# Design review: a helical minibinder against RsfS

A tryptophan stands out from the β-sheet of the ribosomal silencing factor RsfS, from Eubacteriales. The site around it takes in the face of that sheet, a tyrosine-bearing helix and loops rich in threonine and aspartate.

Target sequence: MEKMIKKIHELLLDKKAQDIVTLSLKEVTTIADYFIVATGTSSTHINALSEHIEKELAKEHVYPKHKEGKLRGEWVLMDYTDIVIHIFNKELRSYYDLERIWNDAKRIEI

Starting minibinder, 93 residues: SEEEEKIRAAAKLLRFAALVLRAGINRFFGEDDPLVKKLMALISSDGDPEEDIEKLKEAFSAVIEKMQAAGKPDPKLVEFINKVLKKKDELLQ

Co-folded model of the target and the binder:
């Protein structure tokens, strides 16, 4: 699990994602073990981040159960079962405020 | 119109919440579960946004009930749903 989180973090940094935060939800809720939240600067950037993660993880035979939001360009959700990745533009990230909703979640330093 | 824009904004907010919930419940029940499929259909809907808001509210209640029935009550998930519904009401004002 920690290897996968580190890998995803590195892939986000490779394509210059902003404000990458990893939240551990393991003792908070049952819907996921980790949320990884990042900001993209444009719809093109958000899509590029998502495609980069998907392509690189596929080389290790890791595939998402579901991926949503790609055609809308404002955010992408990538469901890797225990890890859910959220890539937003800055406005939507503030609007949905996932980090505040889960403010008792442990931040994981990568 | 301004009212139509408010309804579309409210529906968009609830579809985002459905995305989060679908990812969460898919973990336990799988893609073939009727509630998971219902959330996917509502996320992708191009139908009447006012009707979709009501269907999404019903689906959120069903998520809570299903998690509880499975022995997995999740107060933080209930809090998330309640905050989303409150924001939806604010948008419709």
């Amino acid at each position: 699990m920690e290897k996968m989180i580190k890998k995803i973090h590195e892939l986000l940094l490779d394509k210059k994602a902003q404000d990458i935060v990893t939240l551990s939800l393991k003792e908070v809720t049952t819907i996921a073990d980790y949320f990884i939240v990042a900001t993209g600067t444009s719809s093109t950037h958000i899509n590029a981040l998502s495609e980069h993660i998907e392509k690189e993880l596929a080389k290790e035979h890791v595939y998402p159960k579901h991926k949503e939001g790609k055609l809308r360009g404002e955010w992408v959700l990538m469901d890797y079962t225990d890890i859910v990745i959220h890539i937003f533009n800055k406005e939507l990230r503030s609007y949905y405020d996932l980090e505040r909703i889960w403010n008792d979640a442990k931040r994981i330093e990568i | 119109s301004e009212e139509e824009e408010k309804i579309r904004a409210a529906a968009k907010l609830l579809r985002f919440a459905a995305l989060v919930l679908r990812a969460g419940i898919n973990r336990f029940f799988g893609e073939d579960d009727p509630l998971v499929k219902k959330l996917m259909a509502l996320i992708s809907s191009d139908g009447d946004p006012e009707e979709d808001i009501e269907k999404l509210k019903e689906a959120f209640s069903a998520v809570i009930e299903k998690m509880q029935a499975a022995g997995k009550p999740d107060p933080k998930l209930v809090e998330f749903i309640n905050k989303v519904l409150k924001k939806k009401d604010e948008l419709l004002q």

Every structure and binding change described here is a computational prediction, not an observation. Each trial alters the working design, meaning the best variant so far, and is compared with it.

## Helix 1 across the sheet

Trial 1 changes binder Lys12 to Tyr and Phe80 to Trp, and predicted affinity is retained. Position 12 trades a salt bridge with target Glu74 for packing against Leu92 and Tyr96. On helix 4, the larger ring at 80 keeps target Ile101 and reaches Trp102. The added packing may only offset what is lost, including binder Phe16's contact with target Tyr96. Neither substitution is kept.

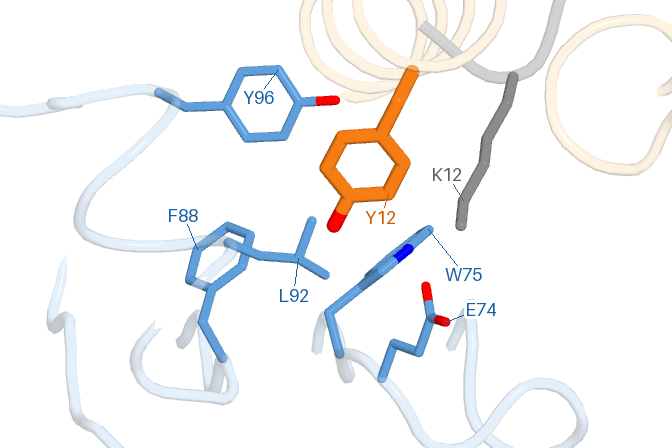
Binder Lys12 to Tyr, with the old side chain gray, the new one orange, and target Glu74, Trp75, Leu92 and Tyr96 blue. Here and below, any dashes link polar atoms that lie close in one sampled model; the discussion ignores those that don't recur across predictions.

Per the model, trial 2, binder Lys12 to Thr with Phe28 to Glu, probably does not alter affinity. Thr12 gives up the salt bridge and rests against target Trp75, while Glu28 only grazes target Thr30, where the phenyl ring lay. Neither original side chain seems essential, but the working design stays unchanged.

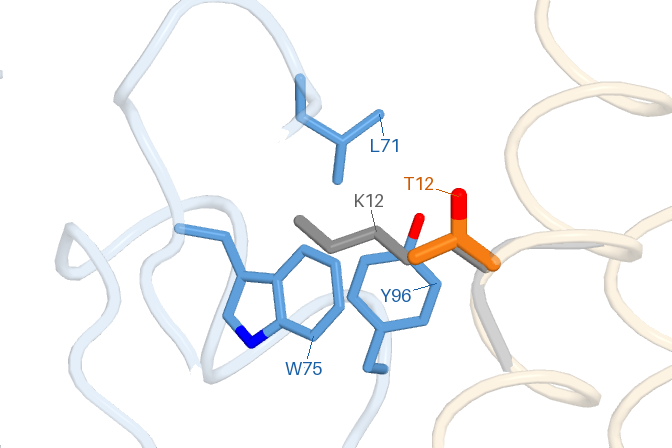
Binder Lys12 to Thr near target Leu71, Trp75 and Tyr96, with the old binder laid onto the new pose.

There is reason to expect that trial 3, binder Leu19 to Lys with Arg27 to Val, makes binding weaker. Leu19 lies against target Glu68, Trp75 and Leu77. Arg27 forms salt bridges with target Asp33 and Asp82 and a hydrogen bond to the Thr30 backbone. The variant cannot be placed reliably, so its contacts are unknown. A charge on a partly nonpolar patch and the loss of the arginine's polar network are both plausible causes, and the pair is dropped.

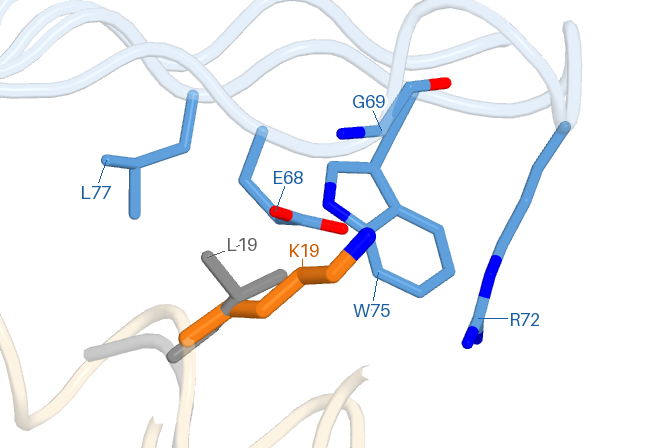
Binder Leu19 to Lys near target Glu68, Trp75 and Leu77, with the variant laid onto the earlier pose.

## Helix 4 and its lysines

Trial 4 changes binder Lys76 to Tyr alone, and predicted affinity is diminished. The lysine lies along target Val28 and Trp102 and pairs with Asp104. The tyrosine variant has no dependable modelled position. A flexible chain ending in a positive charge probably suits this mix of nonpolar surface and acid better than a rigid, neutral ring. Lys76 stays.

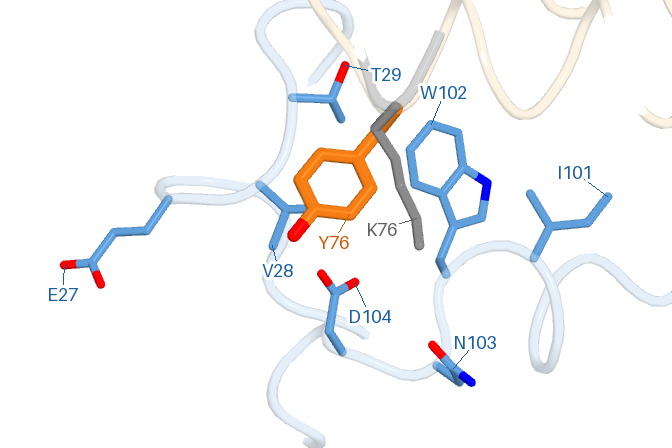
Binder Lys76 to Tyr near target Val28, Trp102 and Asp104, with the variant laid onto the earlier pose.

In trial 5, binder Lys83 to Gln with Lys87 to Ile probably leaves modelled affinity unaltered. Position 83 remains at the fringe of target Ile101, and position 87 loses its hydrogen bond to the target Tyr95 backbone. That bond appears to contribute little here. Neither substitution is adopted.

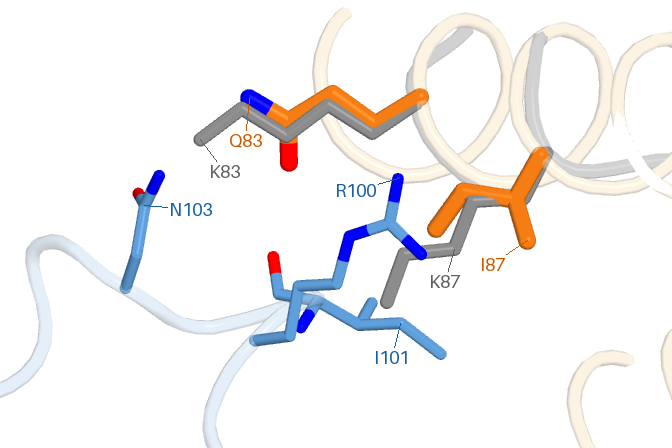
Binder Lys83 to Gln and Lys87 to Ile, with target Arg100, Ile101 and Asn103 and the old binder laid onto the new pose.

## The target's Thr30 loop

Trial 6, binder Phe28 to Asn, is expected to make binding stronger. Where the phenyl ring simply leans on target Thr30, the amide hydrogen-bonds to that residue's side chain and backbone. Asparagine can both donate and accept hydrogen bonds, which probably suits this polar loop better than either the ring or the glutamate of trial 2. Asn28 enters the working design.

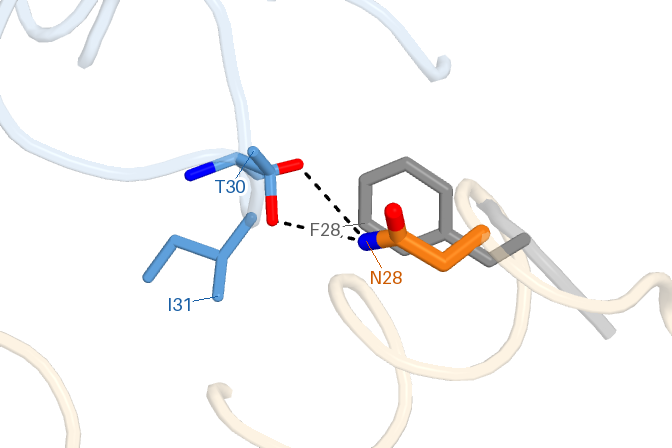
Binder Phe28 to Asn beside target Thr30 and Ile31.

Trial 7 changes binder Arg27 to His and Met40 to Ile, and predicted affinity falls. Histidine, shorter and mostly neutral, only skims the target loops and loses the salt bridges to Asp33 and Asp82. On helix 2, Ile40 loses the methionine's contact with target His66. The arginine looks like the greater loss, though this trial does not separate them. Both substitutions are set aside.

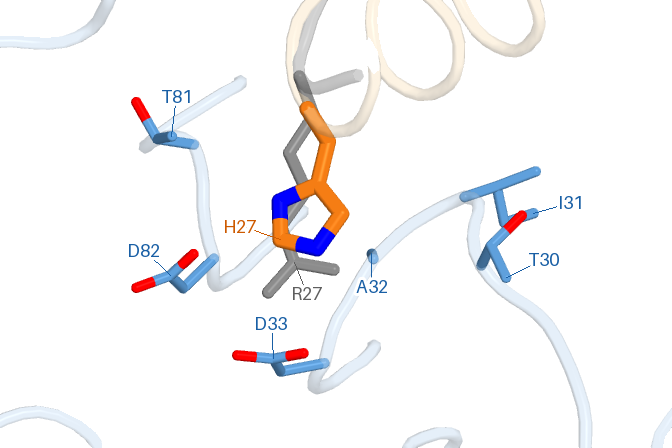
Binder Arg27 to His among target Thr30, Asp33, Thr81 and Asp82.

Per the model, trial 8, binder Asn28 to Thr with Leu77 to Asn, probably lowers affinity. Thr28 makes no lasting contact, so the hydrogen bonds to target Thr30 disappear. Binder Asn77 still meets target Ile31 and adds a hydrogen bond to Thr29. Threonine's shorter reach may be responsible, or a polar amide may sit poorly against the isoleucine. Neither is kept.

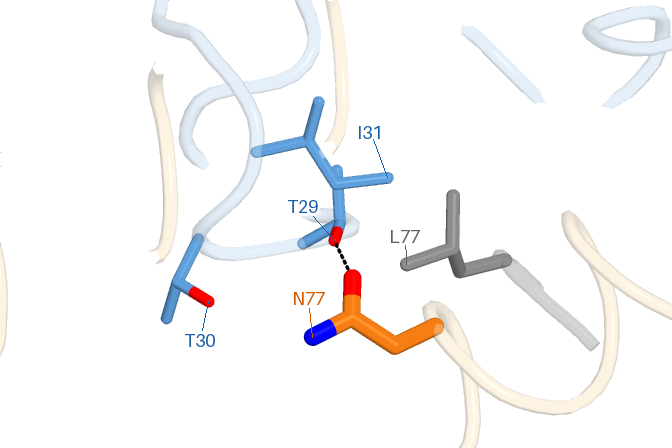
Binder Leu77 to Asn beside target Thr29, Thr30 and Ile31.

## Charges along helix 1

There is reason to expect that trial 9, binder Lys12 to Glu, strengthens binding. In the working design, the lysine pairs with target Glu74 but also sits close to the positive Arg72. Glutamate only brushes target Lys70 and Tyr96, so no new direct contact explains the gain. Since neutral Tyr and Thr bring no predicted benefit in their paired trials, a negative charge near target Lys70 and Arg72 may be what helps. Glu12 is carried forward.

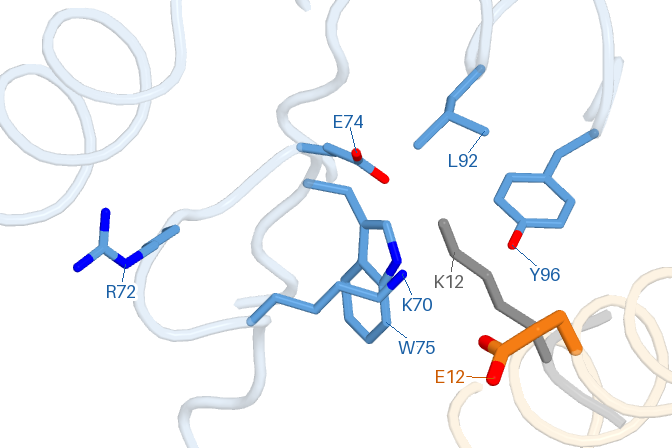
Binder Lys12 to Glu with target Lys70, Arg72, Glu74 and Tyr96.

Trial 10 changes binder Glu5 to Asp and Ala23 to Arg, and computed affinity is diminished. Position 5 has no stable target contact in either form. Ala23 sits lightly by target Ile31, Asp79 and Val84, whereas arginine presses against Ile31 and Thr81, bonds to the Thr81 backbone and pairs with Asp82. However, the binder shifts: its Phe16 leaves target Phe88 and Tyr96, and its Glu12 approaches the like-charged target Glu68. Bulk at 23 may win local contacts at the expense of the whole helix's fit. The pair is dropped.

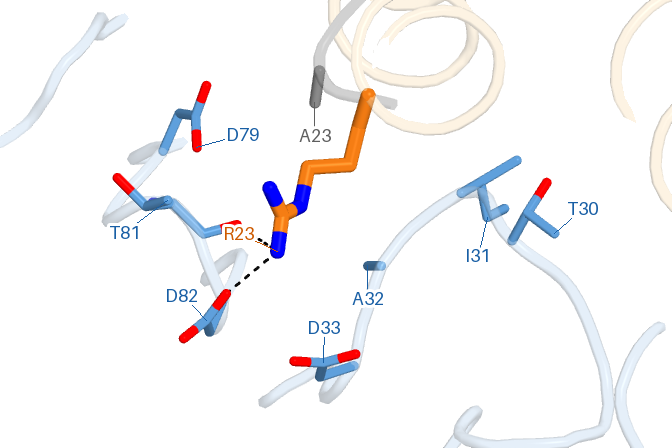
Binder Ala23 to Arg with target Ile31, Asp79, Thr81 and Asp82.

## Around target Thr29 and Ile31

According to the model, trial 11, binder Leu77 to Met, probably does not change affinity. Either side chain covers target Ile31, as is reasonable for nonpolar residues of similar size. Binder Val20 also gains contact there, while Asn28 loses its bond to the target Thr30 backbone. The working design keeps leucine.

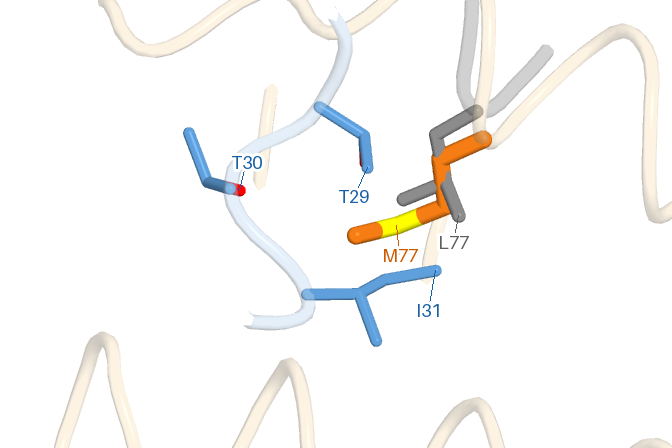
Binder Leu77 to Met beside target Thr29, Thr30 and Ile31.

Trial 12, binder Arg27 to Tyr with Asp74 to Thr, is expected to make binding far weaker. The binder adopts a different pose, with Tyr27 against target Val28 and Thr29 and no salt bridges from that position. Thr74 loses the aspartate's hydrogen bonds to target Thr29 and the Thr30 backbone. Removing these polar anchors together probably unseats the binder from the loop, though their shares are unknown. Both original residues stay.

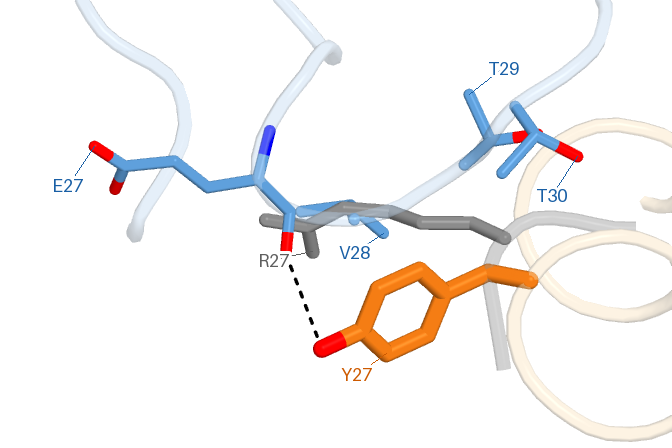
Binder Arg27 to Tyr near target Val28, Thr29 and Thr30, with the old binder laid onto the new pose.

## The sheet around target His66 and Trp75

Trial 13 changes binder Glu12 to Asp and Arg22 to Ala, and predicted affinity drops. Asp12 gains contact with target Leu71 and a salt bridge to Arg72. Ala22 cannot replace the arginine's packing against target His66 or its salt bridge to Asp79. Because position 12 keeps its charge, the truncation at 22 is the likelier cause, although it is not tested alone. Neither is retained.

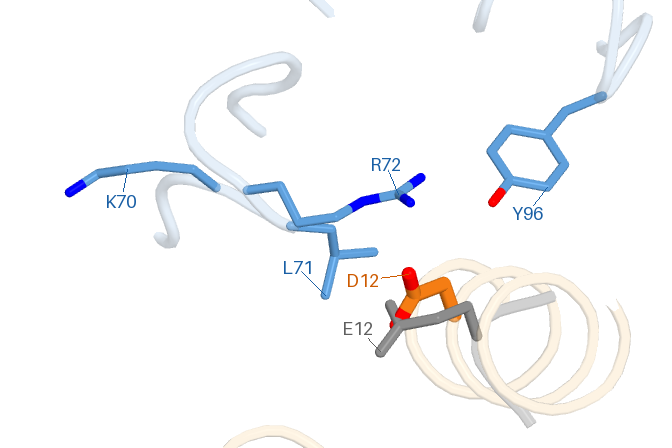
Binder Glu12 to Asp with target Lys70, Leu71, Arg72 and Tyr96.

Per the model, trial 14, binder Met40 to Ser, probably leaves affinity where it is. Serine hardly reaches target His66, but binder Glu31 gains a hydrogen bond to that histidine, and binder Arg22 switches from target Asp79 to Glu68. Neighbours seem able to compensate at position 40, which also points toward Arg27 as the costly loss in trial 7. Met40 remains.

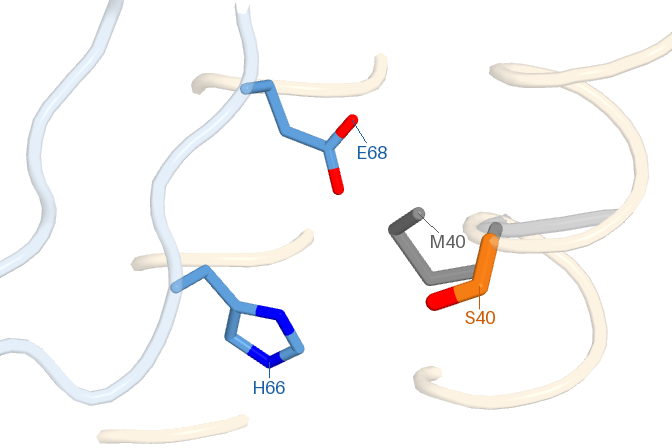
Binder Met40 to Ser beside target His66 and Glu68.

There is reason to expect that trial 15, binder Phe16 to Ile with Ile43 to Tyr, weakens binding greatly. Phe16 nestles among target Phe88, Tyr96 and Leu98. Isoleucine keeps Tyr96 but exchanges the others for target Leu71 and Trp75. Tyr43 preserves the contact with target Glu68 and adds a hydrogen bond. The short, branched Ile16 probably fails to fill the aromatic pocket, though a cost from the bulky tyrosine cannot be excluded. The pair is dropped.

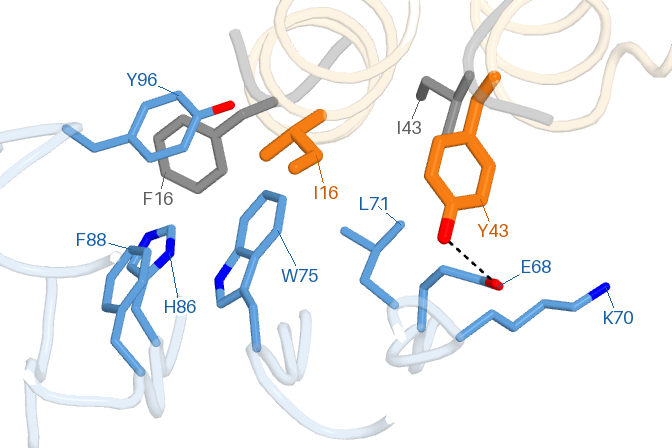
Binder Phe16 to Ile and Ile43 to Tyr with target Glu68, Leu71, Trp75, Phe88 and Tyr96.

## Helices 1 and 4 on the target's sheet and helical rim

Trial 16 changes binder Asn26 to Ser and Lys83 to Glu, and predicted affinity improves. Position 26 makes only glancing contact with target Lys65 in either form. Glu83 keeps the packing against target Ile101 and adds a salt bridge to Arg100. Charge pairing is a plausible explanation, consistent with the lack of gain when trial 5 places a neutral glutamine there, but Ser26 may contribute. Both join the working design.

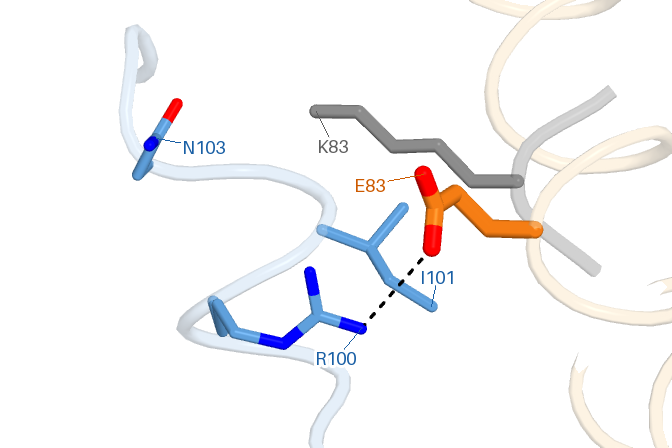
Binder Lys83 to Glu with target Arg100, Ile101 and Asn103.

Per the model, trial 17, binder Leu19 to Ala with Val84 to Met, probably boosts affinity. Ala19 still meets target Glu68 and Trp75 but no longer reaches target Leu77. Met84 lightly contacts target Tyr96 and Ile101, where valine makes no lasting contact. Elsewhere, binder Glu12 settles against target Trp75, the binder's Leu13 backbone bonds to target Tyr96, and binder Arg22 adds a salt bridge to target Glu68. A smaller residue at 19 may let helix 1 seat better, but neither substitution is isolated. Both are kept.

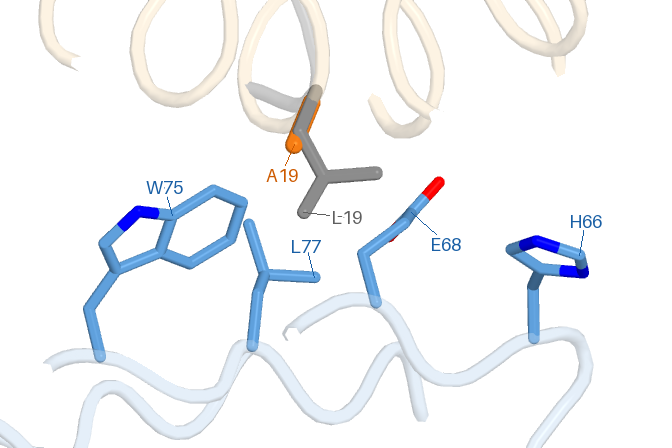
Binder Leu19 to Ala with target His66, Glu68, Trp75 and Leu77.

## The whole interface

The best design overall comes from trial 17 and carries Lys12 to Glu, Leu19 to Ala, Asn26 to Ser, Phe28 to Asn, Lys83 to Glu and Val84 to Met. It is predicted to bind far better than the start, with a confidently modelled interface.

Final sequence: SEEEEKIRAAAELLRFAAAVLRAGISRNFGEDDPLVKKLMALISSDGDPEEDIEKLKEAFSAVIEKMQAAGKPDPKLVEFINEMLKKKDELLQ

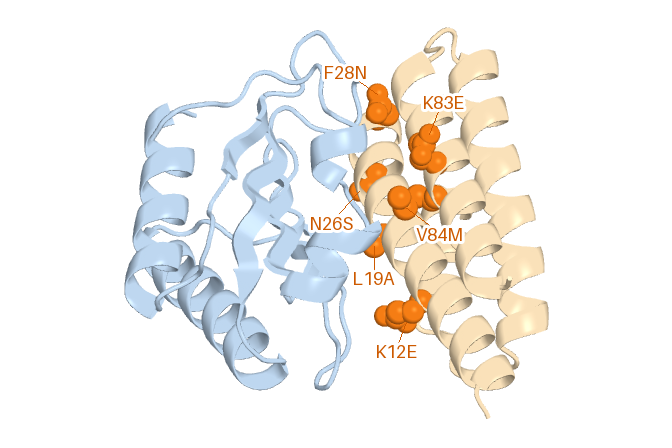
The final complex, with the target pale blue, the binder pale orange and the side chains that differ from the start as orange spheres.

The predictions favor an aromatic core flanked by matched polar contacts. Binder position 16 suits phenylalanine, set among target Trp75, His86, Phe88, Tyr96 and Leu98. At the target's Thr30 loop, the favored binder residues are Asn28 and Asp74 for hydrogen bonding, Arg27 to reach target Asp33 and Asp82, and leucine or methionine at 77 over target Ile31. Charges do best when they complement their surroundings: binder Arg22 by target Glu68 and Asp79, binder Lys76 by target Asp104, binder Glu83 by target Arg100, and binder Glu12 near target Lys70 and Arg72. Single substitutions support the preferences at 12, 28 and 76, while most others, including Ala19 with Met84, rest on paired ones. Position 40 appears comparatively tolerant.

The predictions argue against replacing the binder's arginines at 22 and 27, removing the ring at 16, or placing tyrosine at 76. They also suggest avoiding lysine at 19 and arginine at 23, where new local contacts can come with a poorer fit for the helix as a whole.